Engineer: An exposed isoleucine sits on a loop of our target, a STAS/SEC14 domain-containing protein from an unclassified Sphingomonas.

The target sequence is MYKVVVDRSHAMVNVVAEGFVTEAEIGEAAGALHGAIRSLGERAGSHVTLYDFARLDIASPKVLARFATYFTDPIYSAIWARRVALVTGSPLVHLQMARVRSDRVNLRVFDDRRAAIAWLLGRATVH

The starting design, a 65-residue minibinder, is MSEEEIKQENEGYAEGVLELIEDILESGLYELLEPVLKHVEKRASETQSKLLYKLADKIKELISQ

Predicted starting complex, target first:
Amino acid sequence: MYKVVVDRSHAMVNVVAEGFVTEAEIGEAAGALHGAIRSLGERAGSHVTLYDFARLDIASPKVLARFATYFTDPIYSAIWARRVALVTGSPLVHLQMARVRSDRVNLRVFDDRRAAIAWLLGRATVH
Amino acid sequence: MSEEEIKQENEGYAEGVLELIEDILESGLYELLEPVLKHVEKRASETQSKLLYKLADKIKELISQ
């Protein structure tokens, strides 16, 4: 299952995924995420996104591949953020997420939620 | 959740586990094989999956090498 929650005070979108995510759920999640981002109005695109995977199981290859396209395929540019954090305490899920790379999105994987939020809300990284 | 839906989810899960094992072996992170085995055994027990019990046996064999 997944859930999208907007933290308007920080211009932060929180995506919580739990258990085994299906292909149908990953297909639907992009639209829900887009709607949440649009609710930020002028801050859309300059916002940050937290993917909270603390309760996420090992993903199937198809779901993992589709999730990776969120950050590389221009069709998904409407859901890109200034910074993206993926959080998991599982070393197995962490290894799966480490394969998610992007030249276009500033994306990092964390094992600690507080560290992730501190990075998301800190100074912009000069490239 | 239907018995067919659980079976389909376990097939996808097993594919994810196999891909993860390949990554572990290629990167030399062999200490992660025991965590994988425990994860698979837990799900096999919870879902009573012959597929996942067989996968767990394969992982045990791999660890014993």

Analyst: That is target Ile58, which meets binder Val17, Leu20 and His39. All the structures and outcomes we discuss are computed predictions, not measurements.

Engineer: By your best estimate, does E3P/E9N/Y13F/R43N in the binder strengthen, weaken or preserve binding?

Analyst: Weakens, by this estimate. In binder helix 1, position 3 has no lasting contact either way, Asn9 stays against target Phe20, and Phe13 keeps Phe20 while adding target Ile58. In helix 2, Asn43 loses the arginine's salt bridge to target Asp57, which may outweigh that gain.

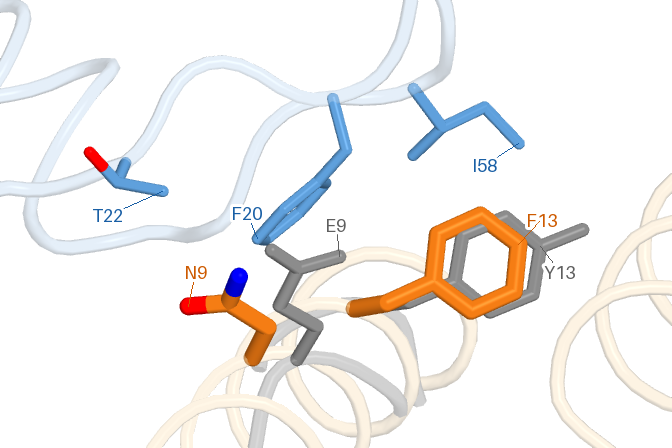
Y13F and E9N near target Phe20 and Ile58, with old side chains gray, new ones orange and target residues blue. Each close-up shows one of several predicted models, with close polar atoms joined by dashes; the text goes by what most predictions agree on, which may be fewer bonds.

Engineer: Does G16A/L20I/H39L/R43Y hold onto the target as well as the start?

Analyst: No, it is predicted to hold far less well. Binder Ala16 presses on target Ile58 and Ser60, which glycine only grazed, and binder Ile20 trades target Leu95 for Gln96. Binder position 39 loses target Leu92, position 43 its salt bridge, and Glu9 its contact with target Phe20. No single edit can be blamed.

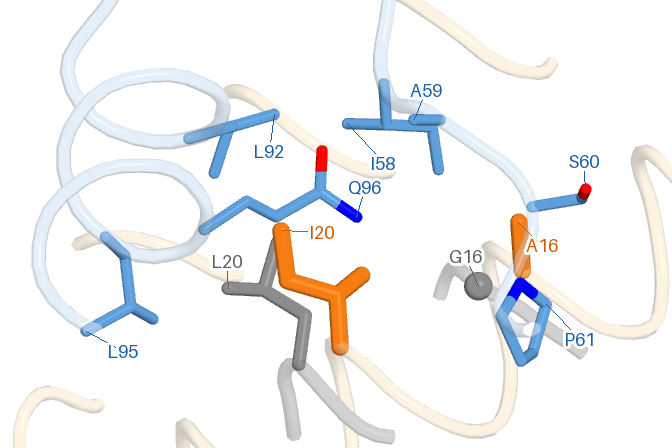
L20I and G16A near target Ile58, Ser60, Leu92, Leu95 and Gln96.

Engineer: For G12Y/E19Y/L32K/P35V, which way does binding move, if at all?

Analyst: Sharply downward, in the prediction. Binder Tyr19 gains target Leu64 but loses the Arg99 salt bridge, while binder Tyr12 merely brushes target Ser60. Binder Lys32 shifts from target Pro91 to Leu95, and positions 35 and 20 come off target Leu92 and Ile58, respectively. Poorer nonpolar packing is a plausible cause.

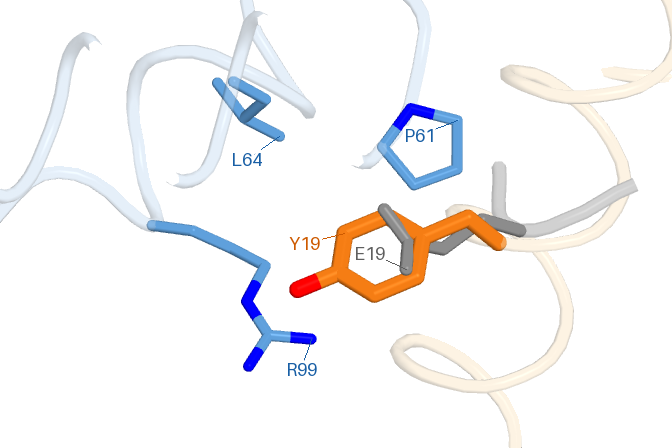
E19Y beside target Pro61, Leu64 and Arg99.

Engineer: Is E19L alone a stronger binder than the running best?

Analyst: No, weaker, as modelled. Binder Glu19 rests against target Pro61 and pairs with Arg99, whereas leucine only skims that arginine and cannot hydrogen-bond to it. Binder His39 also loses target Leu92, and binder Arg43 its salt bridge.

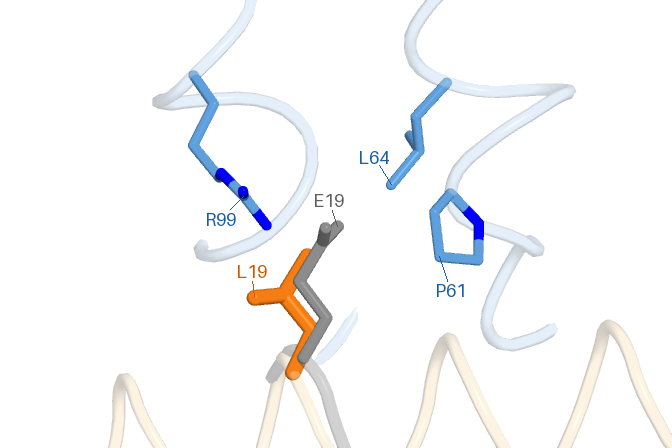
E19L beside target Pro61, Leu64 and Arg99.

Engineer: Could I24L cost the binder some of its grip?

Analyst: Yes, the predicted grip loosens greatly. Either side chain at this helix 1 position just grazes target Leu95. Binder Leu32 loses target Pro91, although binder Asp23 gains packing against target Arg99. Moving the side chain's branch may shift the helices, but the contacts hardly explain so large a drop.

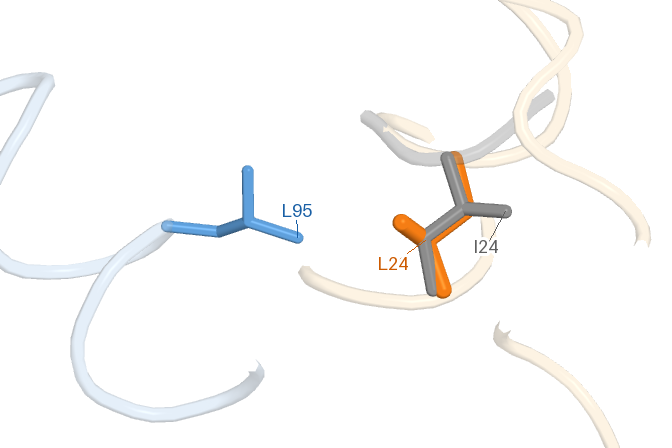
I24L next to target Leu95.

Engineer: Would you estimate that E19Q strengthens, weakens or preserves binding?

Analyst: Strengthens greatly, by this estimate, so it becomes the running best. Binder Gln19 still lies against target Pro61 and Arg99, without the salt bridge, and binder Val17 loses target Ile58. Those contacts don't explain the gain. Since leucine fares worse, I infer that the spot prefers a side chain that is neutral yet polar.

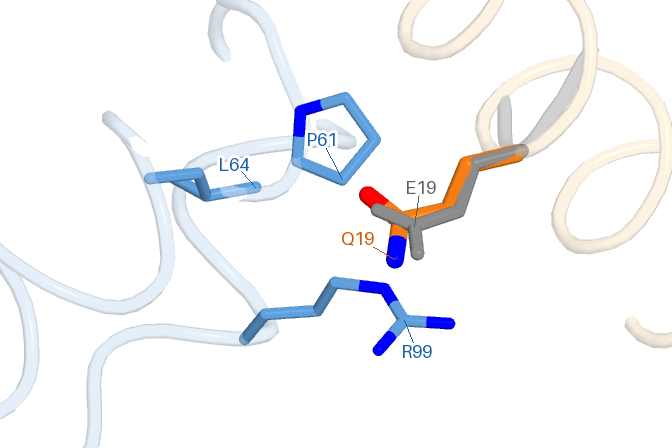
E19Q beside target Pro61, Leu64 and Arg99.

Engineer: With E9N/G12E/P35Q/H39R added, does it still hold on as well?

Analyst: Yes, and even better, by prediction, so these edits join E19Q in the running best. Binder Arg39 keeps histidine's contacts with target Ile58 and Leu92, and now salt-bridges Asp57 and hydrogen-bonds to Ser90. Its long stem and charged tip seem suited to that mixed surface. Binder Gln35 adds target Pro91 to Leu92, binder Asn9 keeps target Phe20, and binder Glu12 sits near the like-charged target Glu23. Binder Tyr13 and Val17 also gain target Ile58, and binder Leu32 gains target Leu92. The credit belongs to the set.

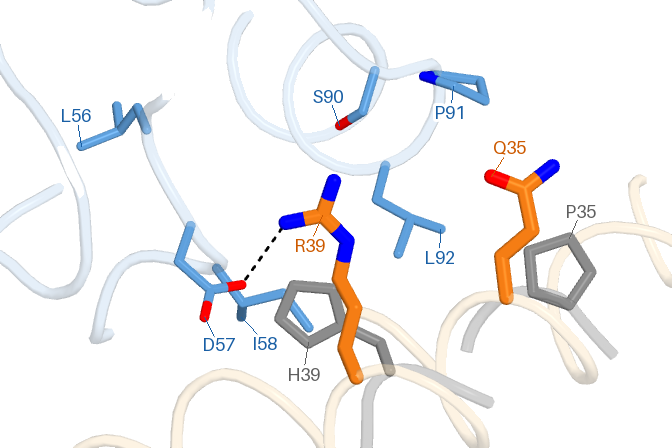
H39R and P35Q near target Asp57, Ile58, Ser90, Pro91 and Leu92.

Engineer: For E46A, what is the direction of any change in binding?

Analyst: Essentially no change is predicted, and the edit is not kept. Neither glutamate nor alanine at this helix 2 position steadily touches the target.

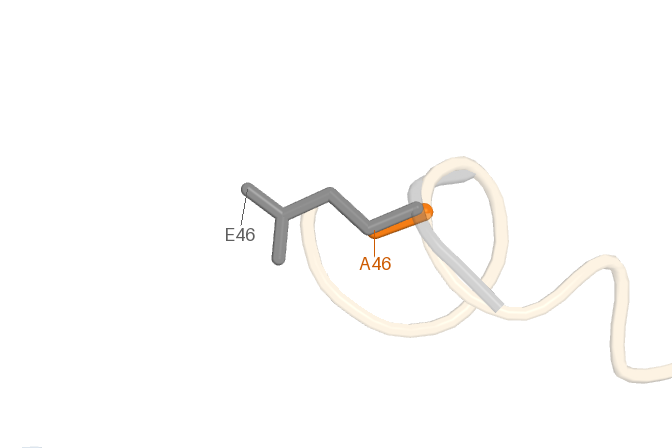
E46A, with no target residue close enough to draw.

Engineer: Is N9H/L20Y/L29I/R39W a stronger binder than the running best?

Analyst: No, it is predicted to be far weaker, with no reliable placement from which to read new contacts. In the running best, binder Asn9 meets target Phe20, binder Leu29 reaches target Leu95 from a loop, and binder Leu20 and Arg39 share target Ile58 and Leu92. Bulky rings might crowd that shared patch, and tryptophan cannot form the salt bridge.

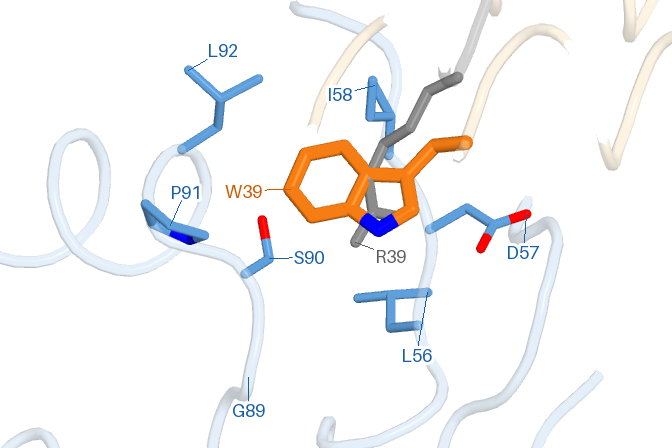
R39W near target Asp57, Ile58, Ser90 and Leu92.

Engineer: Could I21V cost any grip?

Analyst: No, the modelled grip stays about as before. This helix 1 position has no stable target contact with either residue, and the binder keeps Ile21.

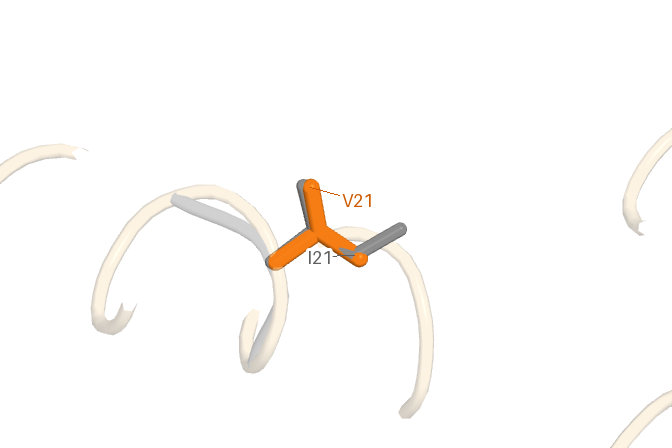
I21V, with no target residue within drawing range.

Engineer: What is your estimate for K54G: does it strengthen, weaken or preserve binding?

Analyst: Roughly preserves it, by this estimate. The position lies in binder helix 3, where neither residue engages the target. Lysine stays.

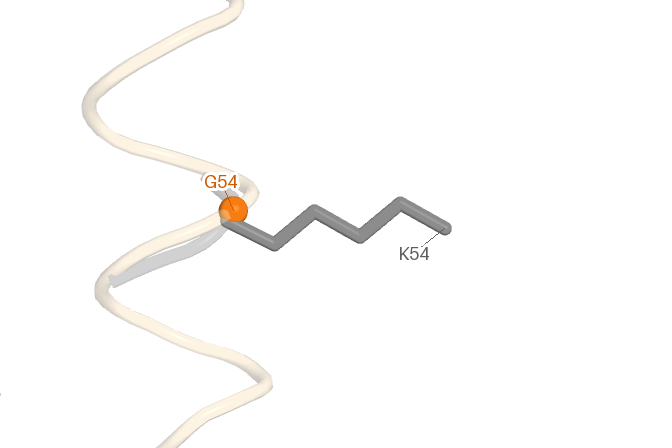
K54G, with no target residue near enough to show.

Engineer: Does E15K/I24F/L32I/R39Q hold on as well as the running best?

Analyst: No, far less well, in the prediction. Binder Lys15 keeps target Pro61 and binder Phe24 settles onto target Leu95, but binder Ile32 loses target Pro91. Binder Gln39 retains only target Leu92, giving up the salt bridge, the hydrogen bond and Ile58, which probably contributes. Binder Tyr13 and Gln19 also lose target Ile58 and Arg99, respectively.

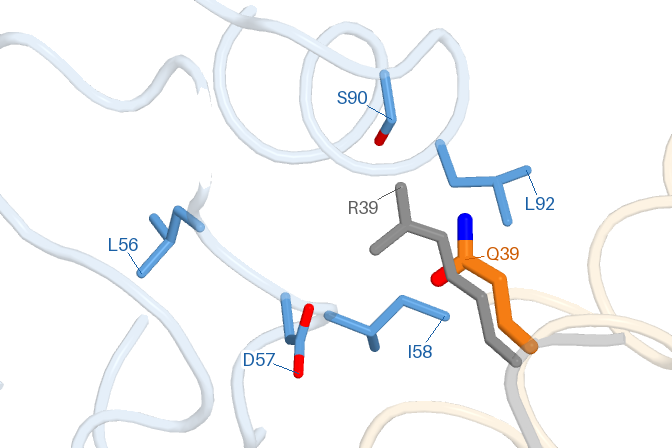
R39Q near target Asp57, Ile58, Ser90 and Leu92.

Engineer: Which way, if any, does N9Q/G16F/L29I/L32V move binding?

Analyst: Steeply downward, as computed, and the binder's placement becomes uncertain. Beforehand, binder Gly16 lies close over the target stretch from Ile58 to Pro61, so a phenyl ring may not fit. The other edits alter side chains that met target Phe20, Leu95, Pro91 and Leu92, and could share the blame.

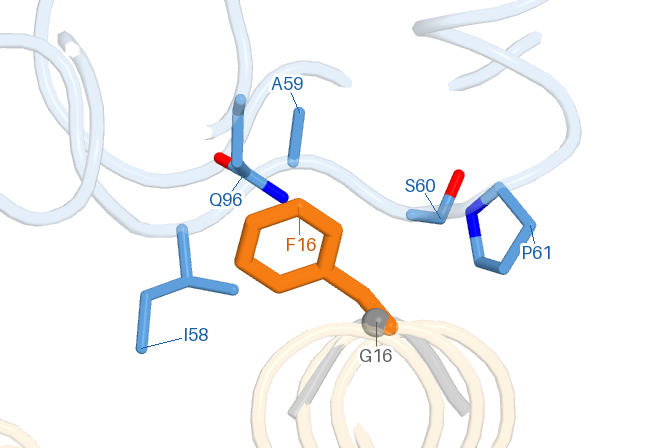
G16F, laid onto the earlier design's pose, near target Ile58, Ala59, Ser60, Pro61 and Gln96.

Engineer: Is Y13F/E15D/Q19W/L20A stronger than the running best?

Analyst: No, much weaker by prediction, with no trustworthy bound arrangement. Alanine is probably too short to cover target Ile58, Leu92 and Leu95 as binder Leu20 does. Tryptophan replaces the glutamine facing target Pro61 and Arg99, binder position 15 shortens beside that proline, and position 13 loses its hydroxyl. Their effects can't be separated.

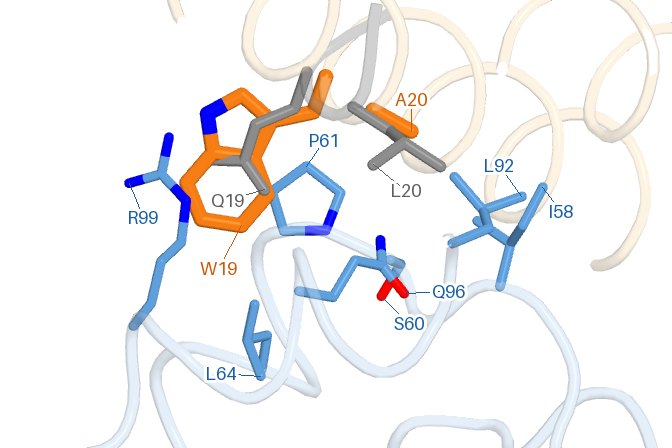
Q19W and L20A near target Ile58, Pro61, Leu92 and Arg99.

Engineer: Could Y13D/V17I/D23E/L29V cost the binder some grip?

Analyst: Yes, the expected grip loosens severely, and the new contacts are unclear. A charge replaces binder Tyr13's ring, which lay on target Phe20 and Ile58, likely a poor match for that oily surface. The subtler edits may disturb binder Val17's fit to target Ile58, position 23's salt bridge to target Arg99, or position 29's reach to target Leu95.

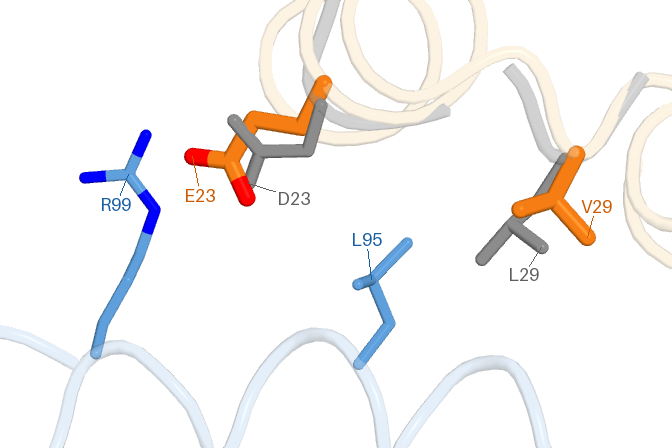
D23E and L29V, laid onto the earlier design's pose, near target Leu95 and Arg99.

Engineer: By your estimate, does K38G strengthen, weaken or preserve binding?

Analyst: Preserves it, near enough, by this estimate, and lysine stays. Neither residue makes a lasting target contact from this spot in helix 2. Binder Glu12 is no longer close to target Glu23, with no evident benefit.

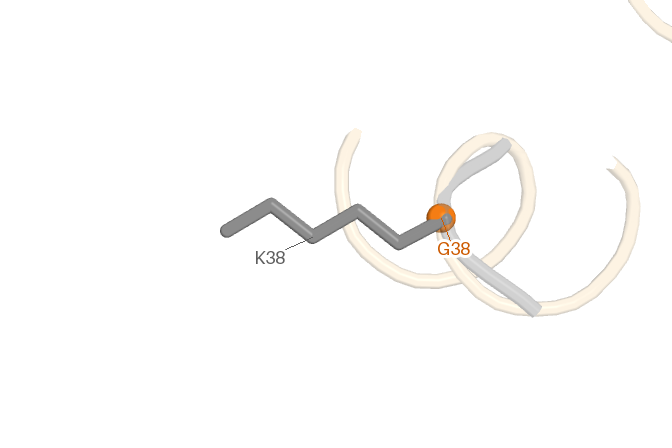
K38G, with no target residue close enough to draw.

Engineer: Which design is best overall?

Analyst: The one carrying E9N/G12E/E19Q/P35Q/H39R. It is predicted to bind far better than the start, with a confidently modelled interface.

Its sequence is MSEEEIKQNNEEYAEGVLQLIEDILESGLYELLEQVLKRVEKRASETQSKLLYKLADKIKELISQ

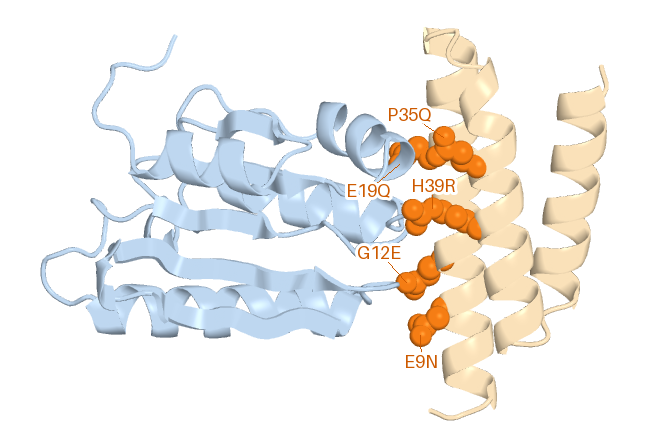
The whole final complex, with the target pale blue, the binder pale orange and side chains that differ from the start as orange spheres.

Engineer: So what does this target want from a binder?

Analyst: The predictions favor nonpolar cover for target Ile58, Pro91, Leu92 and Leu95, supplied by binder Val17, Leu20, Leu29, Leu32 and Val36, with binder Tyr13's ring on target Phe20. Around that they favor polar side chains. Neutral binder Gln19, against target Pro61 and Arg99, is the only gain traced to a single edit. Binder Asp23 pairs with target Arg99, and binder Arg39 with target Asp57 and Ser90, while binder Gln35 lies along target Pro91 and Leu92. The evidence for those last two binder residues comes from grouped edits.

The predictions argue against leucine at binder position 19 or 24. Less certainly, they also disfavor enlarging binder Gly16, replacing Leu20, putting a charge at 13, or placing large rings at 19 or 39.